# Redesigning a Nanobody Interface on Ribonuclease H

The target is ribonuclease H, the enzyme that cuts the RNA strand of RNA–DNA hybrids. The binder is a nanobody, numbered sequentially along the chain shown.

Target sequence: MKKVSIYTDGACSGNPGDGGWGAILIYGNHEKEVSGFEKDTTNNRMELVAAINALKMLKEPCEVDLYSDSAYLVNGFLQNWVEKWKKNGWKTSNKEEVKNMELWQELDRLSNIHKIRWIKVKGHSDNEYNNRCDKLATDEIKKNSKK

Starting nanobody: QVQLVESGGGLVQPGGSLRLSCAASGSIVSTNTMGWYRQAPGKQRELVAHIFALGGTNYADSVKGRFTISRDNAKNTVYLQMNSLKPEDTAVYYCNEVTWSLPPTPGSDVSDSDSWGQGTQVTVSS

Here is the predicted structure of the unmutated complex.
């Protein structure tokens, strides 16, 4: 399997508000940047969307190191939230549907195609790729909100 | 396998409008990121707009505010509404899935192995 590093970040100018996301995919000396804009969204949704859209760029199963500063995204897998939700029918402790359920289900599906390591990074650190993803996300908001 | 057929091009005067269609033979439109590309004579093919499977869009700066990408999942069709057309929009327009092709090894050069349809010609001239 080919090994790919992926950095993702999401941003939102309100709650709800205009959102942007960015990702950088790295394979050897090759890089691919991808980003997008979404109206009437949340920061947590943009974090999930960034990871999903980045993973969907891969046309074959890969080993993926996925770096995100989102505790929400990363803990879904590192703290086994997704595994628990799959066992209890995607319900919270108060029997309500898990927020962003369809996005989490898609991430679970992608994690069964690719071999993913979920890696928490510190936001606004000296990690240049994470900083570039943040800029991609915020630039999407700036470009699309000035209309 | 899945075939993509572009249509809706033509000759139009500056300031005019056209709507391009991309019909797919499968469910690729609802499950994948789809994009419109264009290639002018002597230039490289460029991505001008794309629409993500989860919603959301991205536009090249040169077309933002003038072009709108949309889709109809029931018809497996992607659209590009082009308004306020300019002579520099003259190109063959193509639709395709937006993906990243990986080389065989990390150190080898990436080659574009994606297949492309015939496209649809858009000509903006008086």
């Amino acid at each position: 399997m080919k090994k790919v590093s992926i950095y993702t970040d999401g941003a939102c100018s309100g709650n709800p508000g205009d959102g942007g996301w960015g990702a950088i995919l790295i394979y050897g000396n090759h890089e691919k940047e991808v980003s997008g804009f979404e109206k009437d969204t949340t920061n947590n949704r943009m974090e999930l969307v960034a990871a999903i859209n980045a993973l969907k760029m891969l046309k074959e199963p890969c080993e993926v190191d996925l770096y995100s500063d989102s505790a929400y995204l990363v803990n879904g897998f590192l703290q086994n939230w997704v595994e628990k939700w799959k066992k209890n029918g995607w319900k919270t402790s108060n029997k309500e549907e898990v927020k962003n359920m369809e996005l989490w289900q898609e991430l679970d599906r992608l994690s069964n195609i690719h071999k993913i390591r979920w890696i928490k990074v510190k936001g606004h650190s000296d990690n240049e790729y994470n900083n570039r993803c943040d800029k991609l996300a915020t630039d999407e908001i700036k470009k699309n909100s000035k209309k | 396998q899945v075939q993509l057929v572009e249509s809706g091009g033509g000759l139009v005067q500056p300031g005019g409008s056209l709507r391009l269609s991309c019909a797919a033979s499968g469910s690729i439109v609802s499950t994948n990121t789809m994009g419109w590309y264009r290639q002018a004579p002597g230039k490289q093919r460029e991505l001008v707009a794309h629409i993500f499977a989860l919603g959301g869009t991205n536009y090249a700066d040169s077309v933002k505010g003038r072009f709108t990408i949309s889709r109809d999942n029931a018809k497996n069709t992607v659209y590009l509404q082009m308004n306020s057309l300019k002579p520099e929009d003259t190109a063959v327009y193509y639709c395709n899935e937006v993906t990243w092709s990986l080389p065989p090894t990390p150190g080898s050069d990436v080659s574009d192995s994606d297949s492309w349809g015939q496209g649809t010609q858009v000509t903006v001239s008086s």

The site combines strand residues (W21 to Y27 and H30 to E38), helix residues (R45 to M57, E102 to E106) and a loop around K59. In the starting design, CDR2 of the binder covered W21, S35 and the helices: F52 lay against W21 and N53, L54 against V49, I52 and L103, and N58 hydrogen-bonded to S35 and E140. CDR3 covered the rest, with W100 spread over L25, Y27, H30 and M57, and L102 near K2 and Y27.

Every structure here was predicted, and each verdict on binding was derived from how the modelled interface was rated; nothing was measured. Whether any of these designs really binds is unknown. Each variant was compared with the incumbent, the best design up to that point.

## 1. L54F and P103E

This variant combined two substitutions, L54F in CDR2 and P103E in CDR3. It was predicted to boost binding and became the incumbent. Binder L54 had touched target V49, I52 and L103. F54 kept I52 and L103, added E102 and E106, and its backbone hydrogen-bonded to R45. P103 had lain against Y27, whereas E103 found no lasting partner. The larger aromatic side chain probably covered more of the helices, but the pair was not separated, so neither substitution can claim the gain.

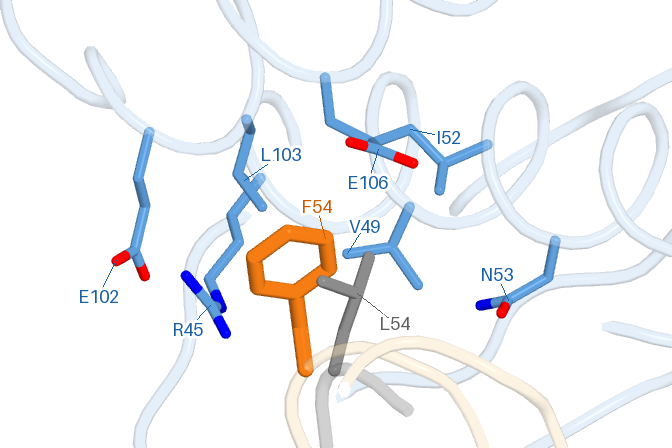
L54F beside target residues R45, I52, E102, L103 and E106, with the old side chain in gray, the new one in orange and the target in blue. Throughout, dashed lines are the polar contacts of just the one model drawn; the description keeps to bonds found in a majority of the models.

## 2. W100F

Here one large aromatic residue in CDR3 replaced another. The variant outperformed the incumbent in silico and took its place. F100 kept every contact W100 had made, from L25, I26 and Y27 to H30, E31, K32 and M57, including the backbone pairing with M57. Elsewhere, binder D112 gained a hydrogen bond to H30 and a salt bridge with target K32. The smaller ring apparently still filled the patch, and the new acid–base pairing may have helped.

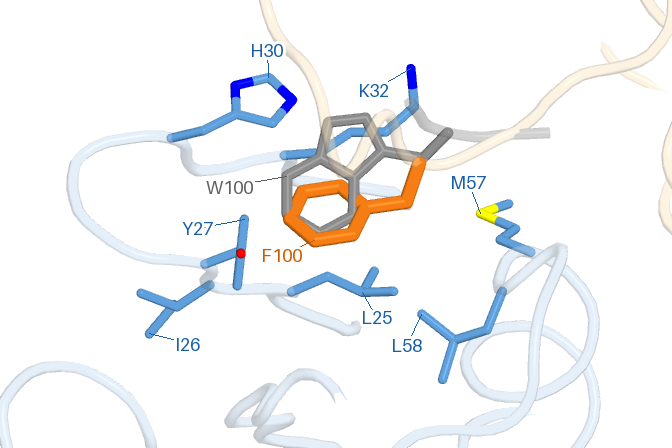
W100F beside target residues L25, Y27, H30, K32 and M57.

## 3. N58Q and T99R

One substitution lengthened a CDR2 amide, and the other put a positive charge in CDR3. Together they were predicted to diminish binding severely, so the incumbent stayed. Q58 still hydrogen-bonded to S35 and E140, and R99 still touched K59 as T99 had. The salt bridge between binder D112 and target K32 disappeared. Placing arginine beside a lysine may have cost something, but the contacts do not account for so large a drop.

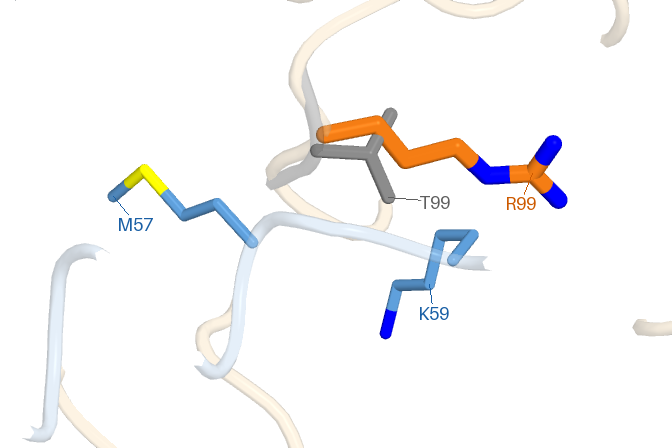
T99R beside target residues M57 and K59.

## 4. G56I and L102Y

This variant added bulk in both CDR2 and CDR3. The predicted effect was negative, and neither substitution was kept. G56 had only grazed F37 and E38, while I56 pressed against W21, G36, E38 and V49. Y102 kept L102's contacts with K2, Y27 and E60, and added K59 and C62. Yet N58 lost its hydrogen bond to E140, and E103 lost a salt bridge with K2 that the incumbent's model had come to include. New contacts perhaps came at the expense of these polar ones.

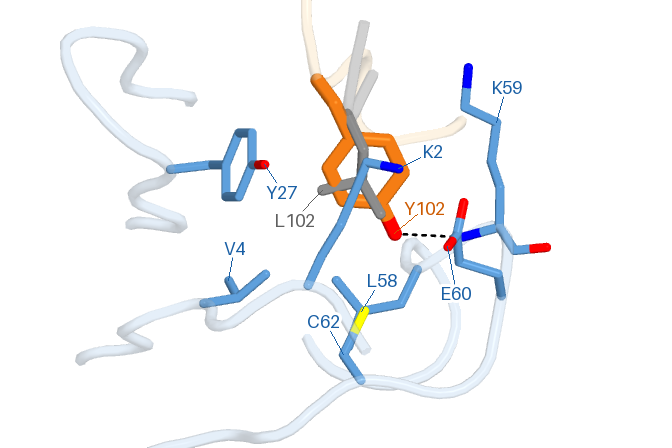
L102Y beside target residues K2, Y27, K59, E60 and C62.

## 5. T31D, F100Y and L102G

Three substitutions were made at once, one in CDR1 and two in CDR3. By the model, the variant was far less likely to bind, and the incumbent remained. The binder could not be placed with confidence, so the new side chains have no contacts worth interpreting. In the incumbent, the backbone of T31 hydrogen-bonded to K56, F100 filled the patch around Y27 and M57, and L102 touched K2, Y27 and E60. Glycine has no side chain to replace leucine's contacts, a likely part of the loss, though the three effects cannot be divided.

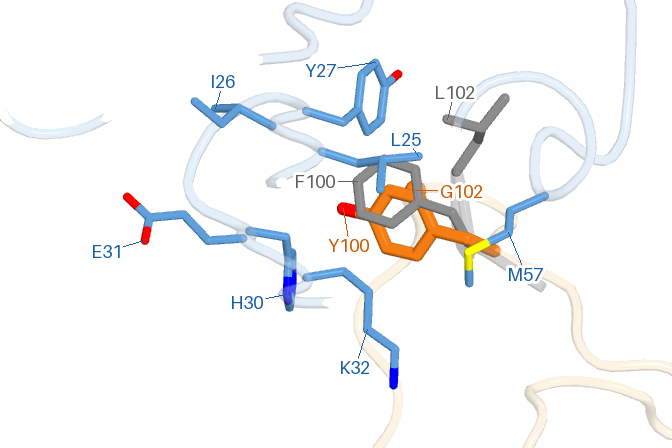
F100Y and L102G beside target residues L25, Y27, H30, K32 and M57.

## 6. V98I

This CDR3 substitution made a nonpolar side chain slightly larger. It was predicted to destabilize the complex, and V98 was retained. V98 had rested firmly against M57, but I98 made only marginal contact with M57 and K32. The extra bulk probably fitted less well in this spot.

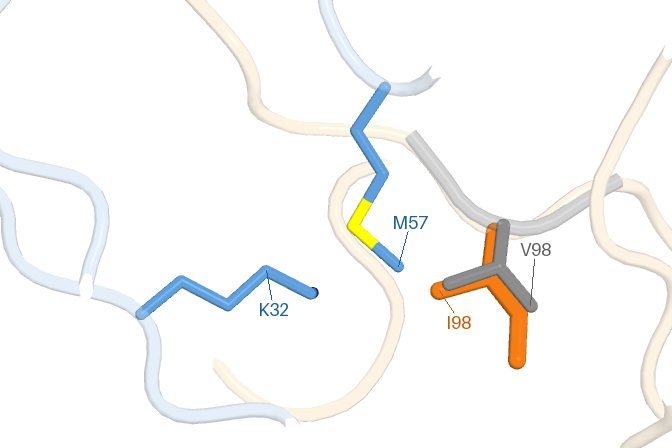
V98I beside target residues K32 and M57.

## 7. N58Q

This was the CDR2 amide substitution from variant 3, now on its own. It left predicted binding about level, and the incumbent was kept. N58 had hydrogen-bonded to the backbone of S35 and to E140; Q58 bonded to S35 only. Either amide could serve the polar spot at S35, it seems, so N58Q alone does not explain the collapse of variant 3.

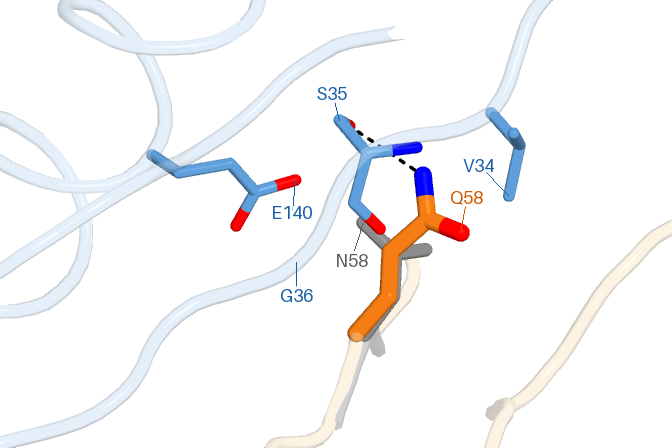
N58Q beside target residues V34, S35, G36 and E140.

## 8. F54Y

This substitution added a hydroxyl group to the CDR2 aromatic residue. It performed about as well as the incumbent in silico and was not carried forward. Y54 kept I52, L103 and E106, and added contact with K56 and a backbone hydrogen bond to N53. The aromatic ring was common to both versions, which may be why little changed.

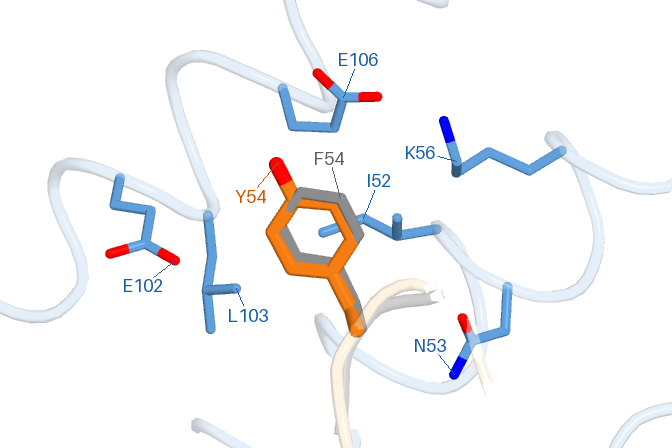
F54Y beside target residues I52, N53, K56, L103 and E106.

## 9. F54N and V98Q

Two nonpolar side chains, one in CDR2 and one in CDR3, gave way to amides. The variant was predicted to be much the weaker binder, and it was dropped. Its position on the target was too uncertain to read contacts from. In the incumbent, F54 covered I52, L103 and E106, and V98 covered M57. Polar amides are poor substitutes for greasy contacts, a plausible cause, but the two losses were not told apart.

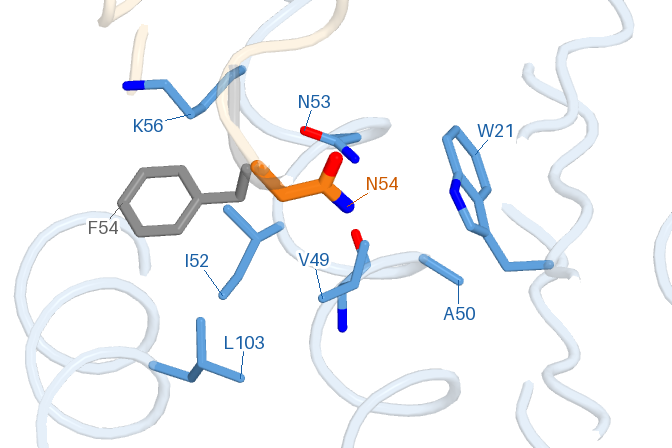
F54N, laid onto the earlier design's pose, beside target residues V49, I52, K56 and L103.

## 10. N32Q

This CDR1 substitution lengthened an amide by one carbon. It underperformed in silico, leaving the incumbent in place. Binder N32 had brushed K59, and Q32 brushed K56 instead. The salt bridge between binder D112 and target K32 also vanished. Losing that charge pairing may have contributed, since the direct contacts were slight both before and after.

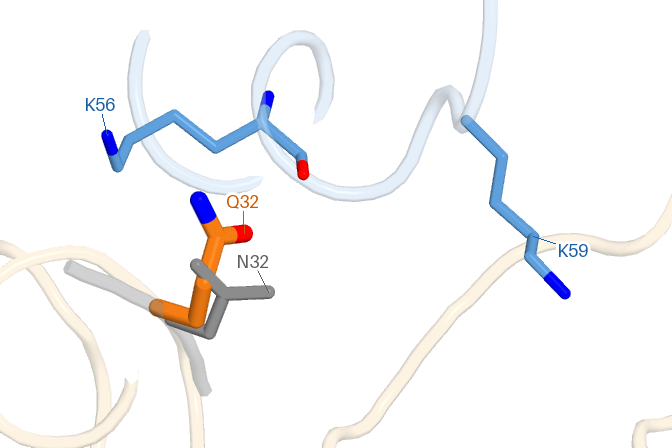
N32Q beside target residues K56 and K59.

## 11. S101R

A small polar residue in CDR3 became a long, positively charged one. Predicted binding was essentially unchanged, and S101 stayed. S101 had scarcely met H30. In the variant, the backbone of R101 hydrogen-bonded to H30, while D112 lost its own hydrogen bond there. One bond gained against one lost would fit the level result.

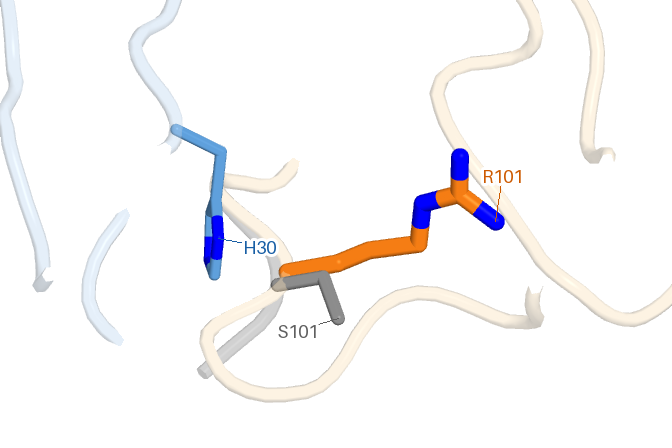
S101R beside target residue H30.

## 12. T31I, G56S and T99R

This variant changed one residue in each CDR. It was more likely to bind, by the model, and became the new incumbent. I31 gave up the backbone hydrogen bond to K56 and gained no lasting contact. S56 hydrogen-bonded to W21 and touched G36, where G56 had only grazed F37 and E38. R99 lay against K59, as T99 had. A small polar residue probably suited position 56, but no variant isolated it, so the credit belongs to the set. T99R, part of the failed variant 3, was evidently tolerable in this context.

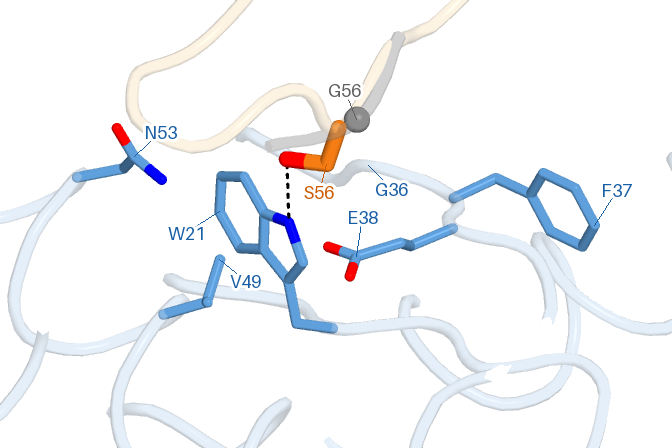
G56S beside target residues W21, G36, F37 and E38.

## 13. F52L

An aromatic CDR2 residue was replaced by a branched nonpolar one. The substitution was predicted to diminish binding, so F52 was kept. L52 still touched W21 and N53, and even reached M57. More neighbors did not mean a better result; the missing aromatic ring beside W21 is the likeliest reason.

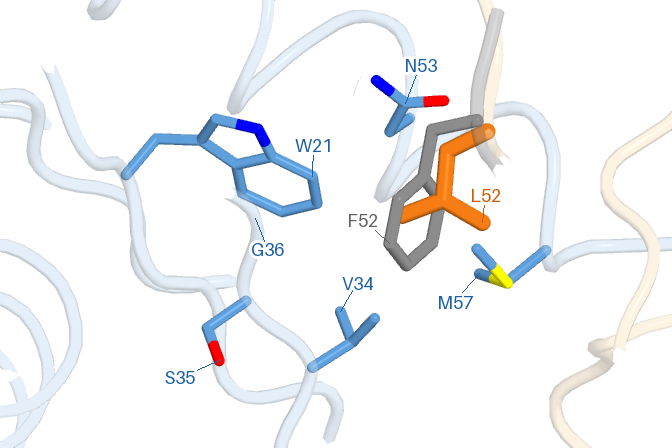
F52L beside target residues W21, S35, N53 and M57.

## 14. T33R

This CDR1 substitution replaced a small polar side chain with a large positive one. The predicted effect was strongly negative, and the incumbent stood. T33 had made only light contact with N53 and K56. With R33, the model no longer placed the binder reliably. Bringing a positive charge close to K56 probably caused repulsion, and the added size may have made it worse.

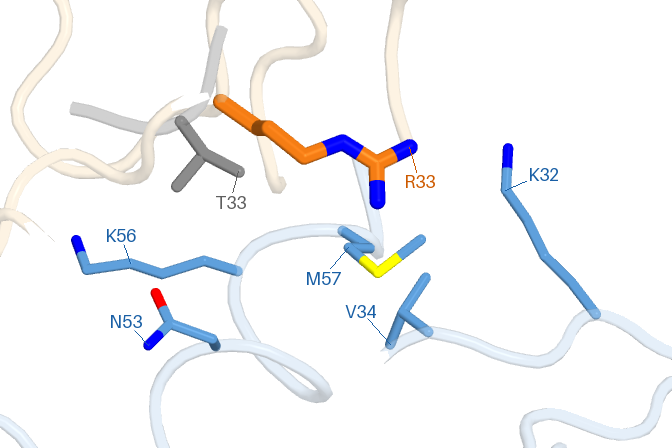
T33R, laid onto the earlier design's pose, beside target residues K32, N53, K56 and M57.

## 15. R99S, S101L and L102E

Three neighboring CDR3 residues changed together. The variant was predicted to destabilize the complex badly, and none of the three was adopted. S99 still touched K59, and L101 gained Y27 and H30. E102, however, kept none of L102's contacts with K2, Y27 and E60. The E103 salt bridge with K2 and the D112 hydrogen bond to H30 were also lost. A charged side chain probably suited L102's place poorly, though the three were never separated.

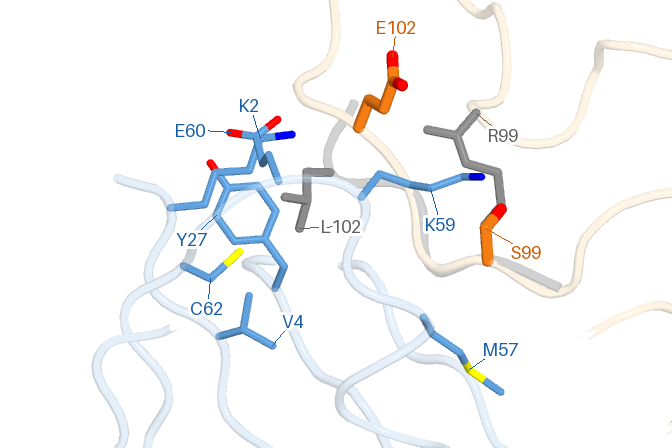
R99S and L102E beside target residues K2, Y27, K59 and E60.

## 16. F52T

The CDR2 aromatic residue was exchanged for a small polar one. The variant was far less likely to bind, by the model, and F52 remained. T52 touched N53 but not W21. Nearby, A53 lost its contacts with N53 and K56, and F54 lost its backbone hydrogen bond to R45. Threonine was probably too small and polar to replace the ring against W21.

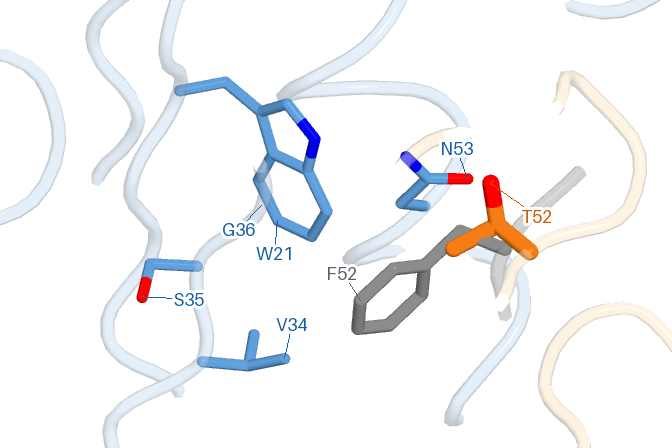
F52T beside target residues W21, S35, G36 and N53.

## The final design

The overall best was the variant that combined T31I, L54F, G56S, T99R, W100F and P103E. It was predicted to bind far better than the starting design, through a confidently modelled interface.

Final nanobody: QVQLVESGGGLVQPGGSLRLSCAASGSIVSINTMGWYRQAPGKQRELVAHIFAFGSTNYADSVKGRFTISRDNAKNTVYLQMNSLKPEDTAVYYCNEVRFSLEPTPGSDVSDSDSWGQGTQVTVSS

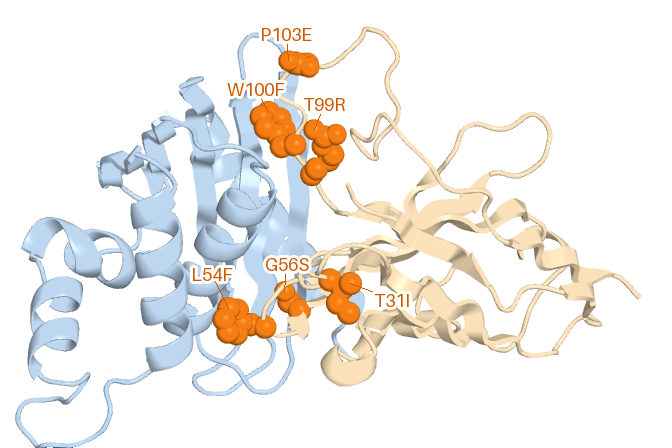
The whole final complex, with the target in pale blue, the binder in pale orange and the side chains that differ from the start as orange spheres.

## What this target wants from a binder

The predictions favor an aromatic anchor at position 52, against W21: leucine was worse there and threonine far worse, each tested alone. Position 54, over I52 and L103, favors phenylalanine or tyrosine about equally; asparagine appeared only in a failed pair. At position 100, phenylalanine surpassed tryptophan over the Y27 and M57 patch, while tyrosine was never tested alone. Valine is favored over isoleucine at 98. Leucine looks best at 102, though tyrosine, glycine and glutamate were all tried there only in combinations.

Polar positions are less strict. Asparagine and glutamine scored alike at 58, and serine at 56 belonged to a successful set, whereas isoleucine there belonged to a losing one. Acidic residues suit the basic edge: in the final model, E97 paired with K59, E103 with K2, and D112 with H30.

What the predictions disfavor most clearly is arginine at 33, near K56. Even so, positive charge is not ruled out everywhere: arginine at 101 was neutral, and at 99 its outcome depended on its companions. Finally, added contacts alone were a poor guide, as F52L showed.